# Fitting a nanobody to a Rhodococcus plasmid activator

The target is the plasmid replication, integration and excision activator from Rhodococcus erythropolis, or possibly one domain of it. Its binding site lies mostly on beta strands, where greasy valine and isoleucine side chains sit among polar and charged ones.

Target sequence: MALKAAGNVIPDSSAYEYRAVQVEPKMVRKDPEDPNSEQFQKQKDGTPVWSIDCIRVDRASGNKAIVTVTVPDVMEPDVAGPVEFSEMIAGFWVSRSGSGMWFSASAVASL

Starting nanobody: EVQLVESGGGVVQPGGSLRLSCVASRITISRSLMAWYRQTPGNQRDWLATINRRGNPFYADSVKGRFTVSRDNAKNTVYLQMNSLRPEDTALYYCRDNTHRYWGQGTLVTVSS

Co-folded model of the target and the binder:
Amino acid sequence: MALKAAGNVIPDSSAYEYRAVQVEPKMVRKDPEDPNSEQFQKQKDGTPVWSIDCIRVDRASGNKAIVTVTVPDVMEPDVAGPVEFSEMIAGFWVSRSGSGMWFSASAVASL
Amino acid sequence: EVQLVESGGGVVQPGGSLRLSCVASRITISRSLMAWYRQTPGNQRDWLATINRRGNPFYADSVKGRFTVSRDNAKNTVYLQMNSLRPEDTALYYCRDNTHRYWGQGTLVTVSS
């Protein structure tokens, strides 16, 4: 369980394997409160951010899930299949239409 | 409004086949990661299959070899071909556009003799 006031959680990297299945620019709106406002690729300190869609495999159970991990990189990451993420962080989001987790990492590399 | 509408569910005997369809309206899914899930009462939705924008499919172990996911971007549609159905496959089946985070309404599949 993530604590709202305590910040984000650090997922146990040894518990999971990740296989990249799709990479796309992470798009955000110029005005987050206006659904019709112009969209841009998200930046982190001037670096473009990418969404890496993955099959996540729990090493203990073999259970699979779809997760998306965002990563800053000056170029689109050229990854497919087994990958490793550096410095992964997870958090929770809540909205009127639902809730869920988000994941980010500082880097991604093919294994 | 954006809609994903599943169809093709029904009642079938064990060993039978069904083909589910998921048609999107008011959103284009051609670049989306599309997925199929199923749910039984009292349980979370279970991931079954995913197909990326290039048409590459990925499967949960429980359905690999029996289910086939495919897409027809010209029809804005995703399919799930389900073969060798078992009573354990009885569930409400959902389509999801994972990229835009939309769910369909579900279509019921019942496998019983």

Every structure and every effect on binding here comes from a prediction model, not from measurement. Numbering runs sequentially along each chain, with no antibody scheme. Each round makes swaps in the current lead, the best nanobody so far, and is judged against it.

## The loops facing target Trp93 and Gln22

Q: Arg101, in the binder's CDR3 loop, rests against target Trp93. What does Arg101Ala do?

A: Predicted binding is essentially unchanged, and the starting design remains the lead. Alanine makes no steady contact, while binder Arg31 gains a salt bridge to target Glu24. The long side chain at 101 seems dispensable.

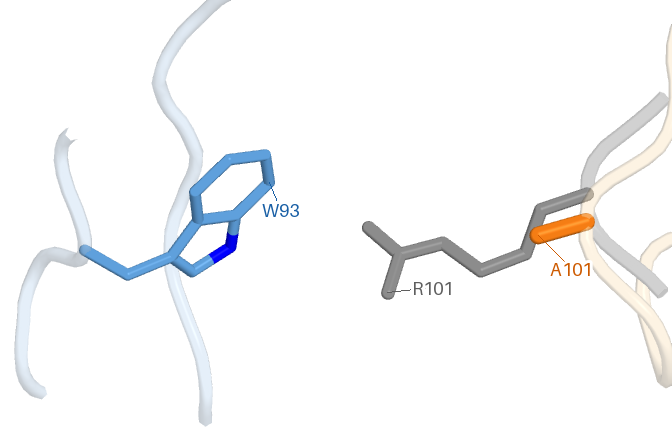
Arg101Ala beside target Trp93, with the old side chain gray, the new one orange and the target blue. These views use one predicted model apiece and draw its polar contacts as dashes; the text goes by what most predictions agree on, which may be fewer bonds.

Q: Leu33 in CDR1 nestles against target Val21, Gln22 and Asp53. How does Leu33Phe fare?

A: It is predicted to impair binding severely and is dropped. The model cannot place this variant with confidence. A rigid ring may not fit the space leucine occupies.

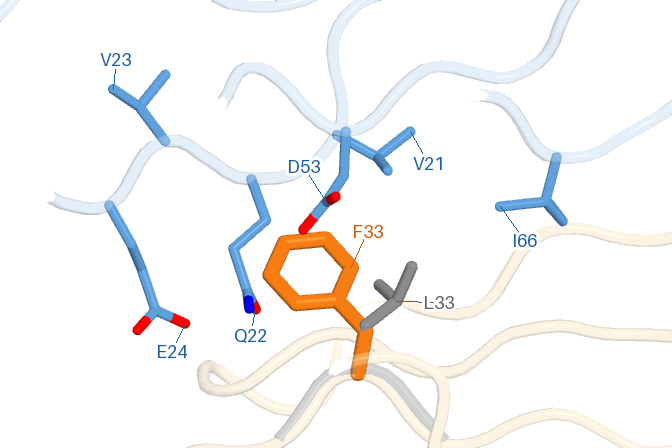
Leu33Phe laid onto the earlier pose, near target Val21, Gln22 and Asp53.

Q: Arg53 in CDR2 packs against target Gln22 and Glu24, hydrogen-bonds to Gln22 and the Val23 backbone, and forms a salt bridge with Glu24. What about Arg53Lys?

A: This swap is predicted to improve binding and becomes the current lead. Lysine keeps the positive charge and the same contacts, so the contacts alone don't explain the gain.

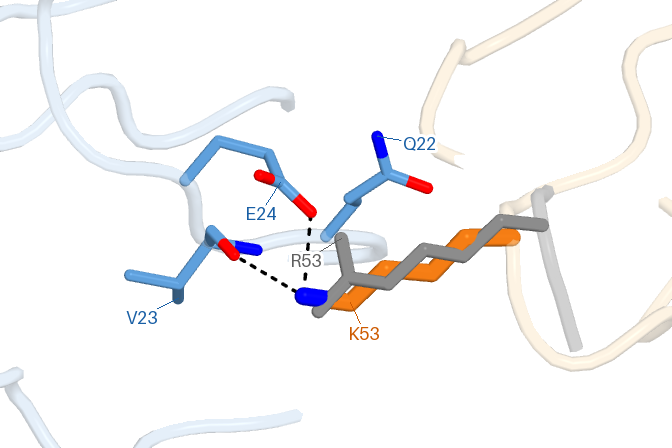
Arg53Lys with target Gln22, Val23 and Glu24.

Q: In CDR1, Arg31 has a backbone hydrogen bond to target Gln22 and pairs with Glu24, while Leu33 lies against Val21, Gln22 and Asp53. What comes of Arg31Leu/Leu33Ile?

A: The pair underperforms badly in silico and is discarded. No reliable pose emerges. The lost charge could matter, as could isoleucine's branching near the backbone.

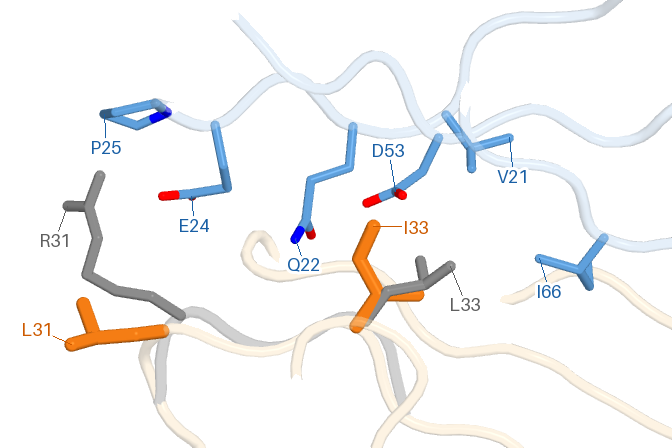
Arg31Leu/Leu33Ile laid onto the earlier pose, near target Val21, Gln22, Glu24 and Asp53.

## CDR3 and CDR1

Q: In CDR3, Asn98 grazes target Asp53, Ile66 and Thr68, and Arg101 now only brushes Trp93. What happens with Asn98Tyr/Arg101Ile?

A: The variant is predicted to diminish binding sharply, so the lead stays. Tyrosine packs against target Ile66, isoleucine finds no steady partner, and binder Leu33 leaves target Val21. The ring may crowd the interface, though neither swap is tested alone.

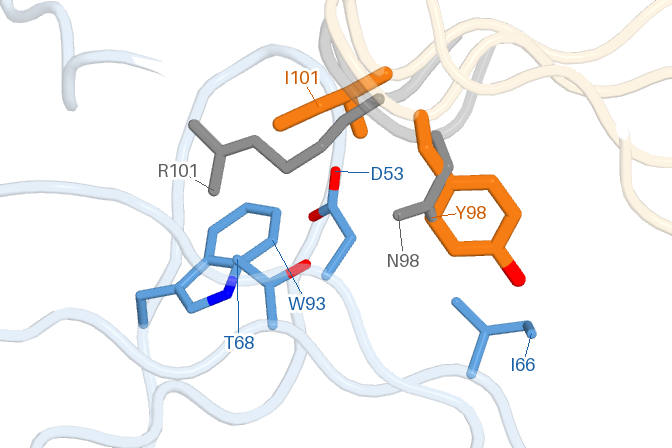
Asn98Tyr/Arg101Ile with target Asp53, Ile66, Thr68 and Trp93.

Q: Leu33Trp/Arg101Gly alters both the leucine beside target Val21, Gln22 and Asp53 and the arginine skimming Trp93. How does it compare?

A: It underperforms by a wide margin in silico and is set aside. The model settles on no trustworthy arrangement. Since shortening 101 was harmless earlier, the bulky tryptophan is the likelier cause.

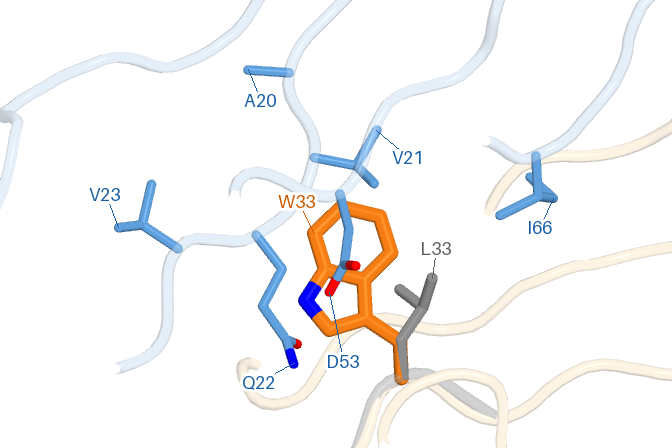
Leu33Trp laid onto the earlier pose, near target Val21, Gln22 and Asp53.

Q: Ser32 in CDR1 makes only glancing contact with target Gln22. What does Ser32Tyr do?

A: It is predicted to boost binding and joins the lead. The tyrosine has no steady target contact, but the nanobody shifts. In its framework, Tyr37 now packs against target Ala65 and hydrogen-bonds to the Ile66 backbone, and Asp46 bonds to the Lys64 backbone.

The loops give up some contacts with target Val21, Gln22 and Val23. The benefit is probably indirect, through a pose that engages more of the framework.

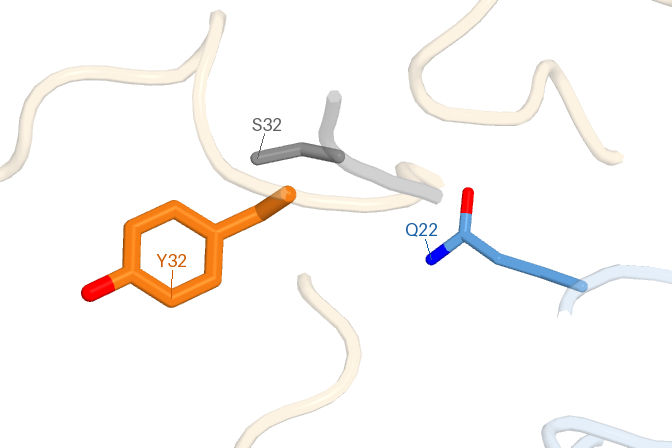
Ser32Tyr near target Gln22.

Q: Thr99 in CDR3 has no lasting contact with the target. What is the effect of Thr99Met?

A: It underperforms in silico and is not kept. Methionine finds no partner either, leaving no contact change to explain the drop.

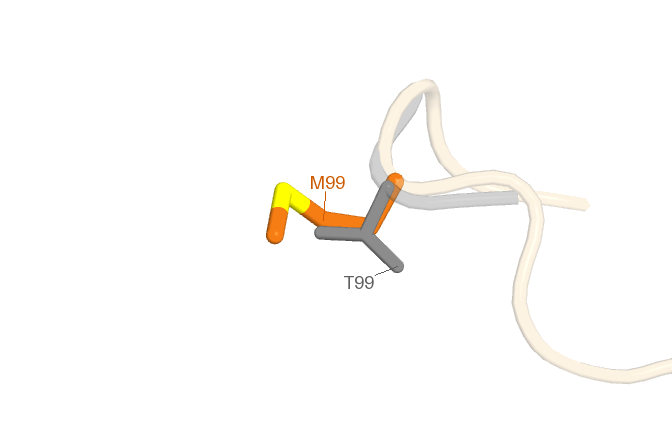
Thr99Met, with no target residue close enough to draw.

## The middle and rim of the interface

Q: Thr50 in CDR2 lightly touches target Ile66, and Asn98 now packs against and hydrogen-bonds to target Asp53. What follows from Thr50Ala/Asn98Asp?

A: Together they are predicted to impair binding heavily, and the lead holds. Both new residues merely graze Ile66. The pose shifts, restoring earlier loop contacts but undoing those of binder Tyr37. Aspartate plausibly repels target Asp53, though the alanine may contribute.

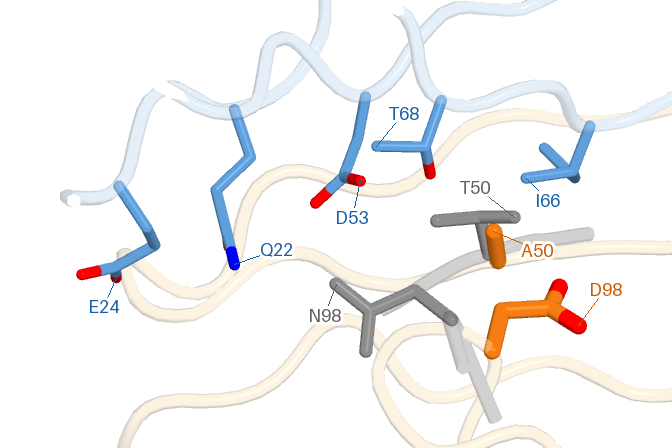
Thr50Ala/Asn98Asp with target Asp53, Ile66 and Thr68.

Q: Arg31 has no steady contact in the current lead, and Arg101 leans on target Trp93. How does Arg31Asp/Arg101Ala do?

A: It outperforms in silico and takes over as lead. Asp31 stays clear of the target, and Ala101 still reaches Trp93. In the framework, Asp46 gains a salt bridge to target Lys64, and Ala60 packs against that lysine. Shedding positive charge may help, but neither swap can claim the credit: Arg101Ala alone was neutral in an earlier design.

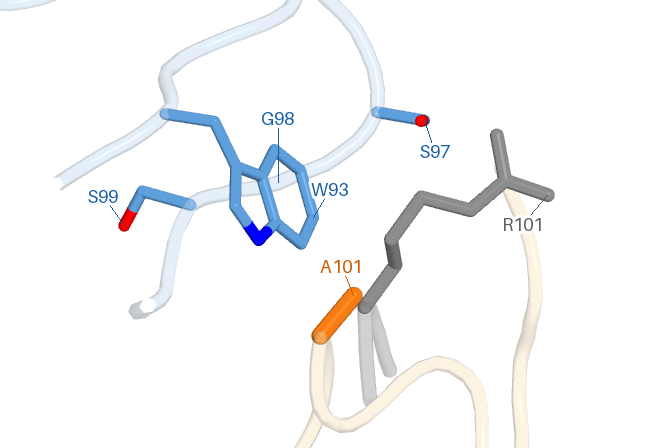
Arg101Ala with target Trp93, Ser97 and Ser99.

Q: Leu33 now sits against target Gln22 and Asp53. What does the similarly sized Leu33Met do?

A: It is predicted to diminish binding greatly and is rejected. Methionine touches target Asp53 and Ile66, and the nanobody moves, gaining some contacts but breaking the salt bridge from its Asp46 to target Lys64. Leucine's particular shape seems to matter here, beyond being hydrophobic.

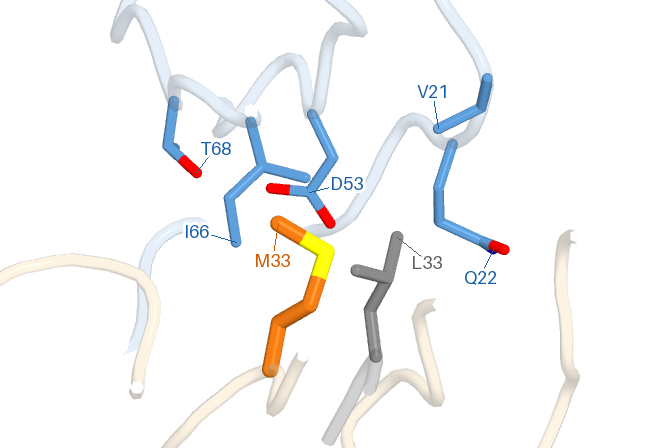
Leu33Met with target Gln22, Asp53 and Ile66.

Q: Phe58 in CDR2 covers target Val21, and Ala101 meets Trp93. What about Phe58Leu/Ala101Leu?

A: This variant falls far behind in silico and is not carried forward. Leu58 touches target Val21 and Ile55. Leu101 packs against target Phe92, Gly100 and Met101 and makes a backbone hydrogen bond with Ser99. However, binder Asp46 loses its salt bridge and Asn52 its bond to the target's Val21 backbone. The new contacts apparently cannot replace those lost.

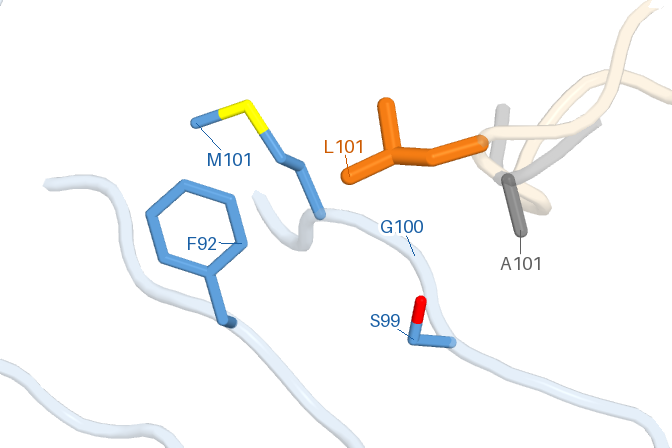
Ala101Leu with target Phe92, Ser99, Gly100 and Met101, the old binder laid onto the new pose.

## CDR2 and its CDR3 neighbours

Q: Thr50 skims target Ile66, while Lys53 holds Gln22 and pairs with Glu24. What does Thr50Met/Lys53Tyr bring?

A: It is predicted to impair binding strongly, leaving the lead in place. Methionine packs against target Val21, Ile55 and Ile66. Tyrosine keeps Gln22 but cannot form the salt bridge, and the pose shifts, pulling binder Tyr37 and Gln44 off the target. Lost charge, added bulk or both could be responsible.

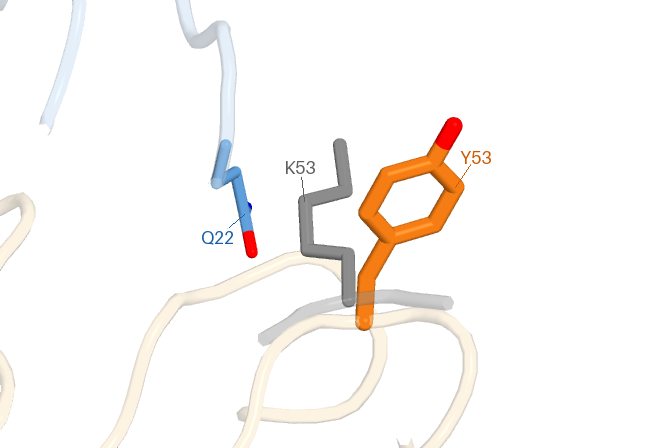
Lys53Tyr with target Gln22, the old binder laid onto the new pose.

Q: Asn52 hydrogen-bonds to the target's Val21 backbone and packs against Gln22. How does Asn52Glu fare?

A: A steep drop in binding is predicted, and the swap is dropped. Glutamate still touches Gln22 but loses the hydrogen bond, and binder Lys53 loses its own bond to Gln22. Glutamate is longer and lacks asparagine's amide donor, which probably spoils the fit.

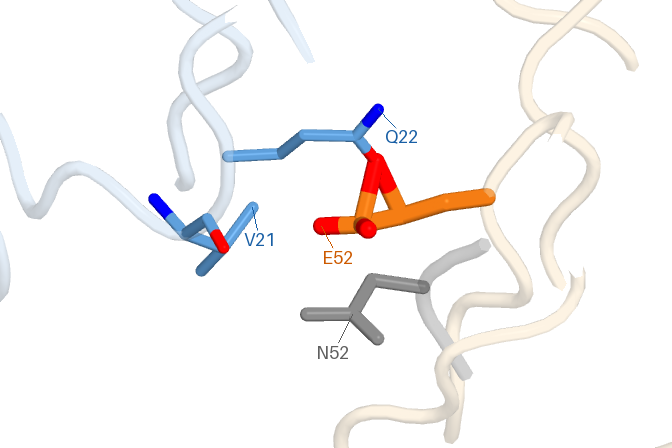
Asn52Glu with target Val21 and Gln22.

Q: Lys53 engages target Gln22 and Glu24, and Ala101 rests on Trp93. What happens with Lys53Tyr/Ala101Ser?

A: The pair underperforms severely in silico and is discarded. Its placement is too uncertain to read contacts from. Both variants with Tyr53 suggest a need for positive charge there, although each carries another swap.

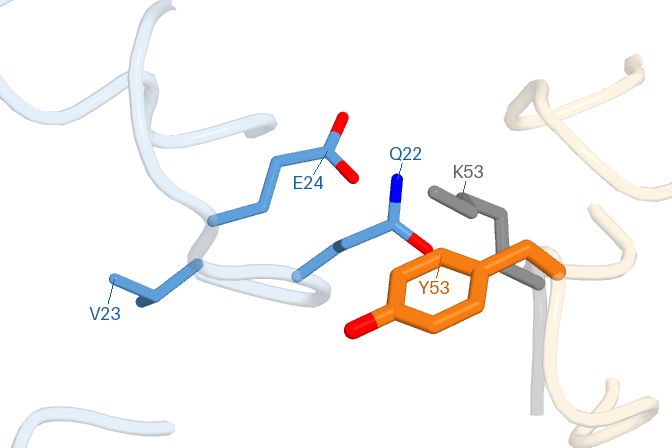
Lys53Tyr laid onto the earlier pose, near target Gln22, Val23 and Glu24.

Q: Phe58 lies on target Val21, while Thr99 has no steady partner. What is the result of Phe58Gly/Thr99Asn?

A: It is predicted to diminish binding substantially, and the lead is unchanged. Asn99 reaches target Trp93, but glycine contacts nothing steadily, and binder Asn52 loses its bond to the Val21 backbone. Removing the ring may leave a hydrophobic gap, though the swap at 99 could also hurt.

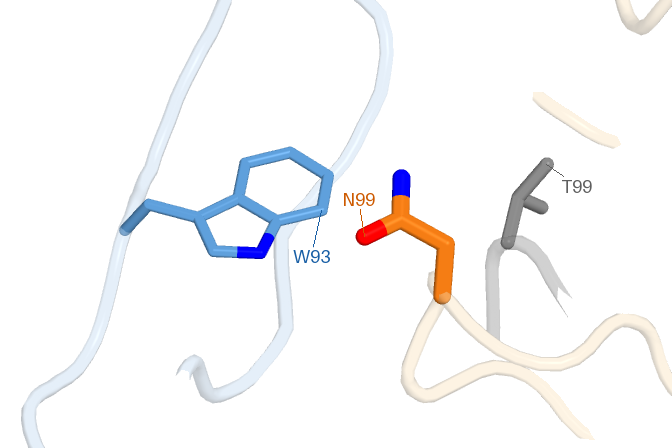
Thr99Asn with target Trp93.

## What this target wants

The best design carries Arg31Asp/Ser32Tyr/Arg53Lys/Arg101Ala. It far outperforms the start in silico, and its interface is predicted with confidence.

Final nanobody: EVQLVESGGGVVQPGGSLRLSCVASRITISDYLMAWYRQTPGNQRDWLATINKRGNPFYADSVKGRFTVSRDNAKNTVYLQMNSLRPEDTALYYCRDNTHAYWGQGTLVTVSS

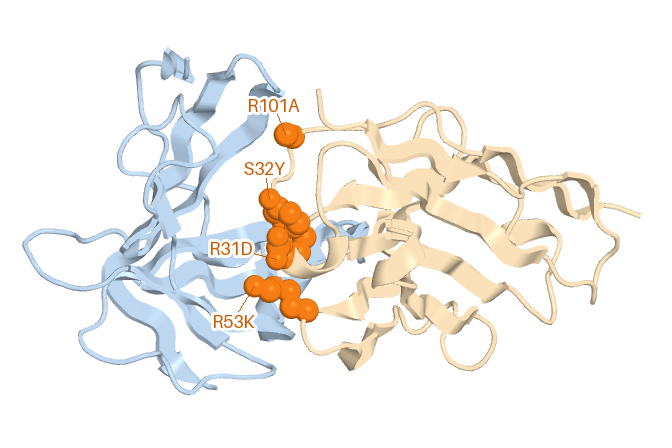
The final complex, with the target pale blue, the binder pale orange and side chains that differ from the start as orange spheres.

The predictions favor a binder whose framework lies along target residues 63 to 66. Binder Tyr37, Gln44, Arg45, Asp46 and Trp47 supply packing and hydrogen bonds there, with acidic Asp46 pairing with target Lys64. These positions were never swapped, so their importance is inferred from contacts.

In the binder's loops, the predictions favor leucine at 33 against target Gln22 and Asp53, an amide at 52 for the Val21 backbone, and lysine at 53 for Glu24. Less firmly, they favor an aromatic ring at 58 over target Val21 and a neutral hydrogen-bonding residue at 98 for Asp53. Alanine suffices at 101, and tyrosine at 32 appears to help without steadily touching the target.

They argue against reshaping Leu33, placing acids at 52 or 98, removing the charge at 53, and adding hydrophobic contacts at the cost of the framework's hold on the target.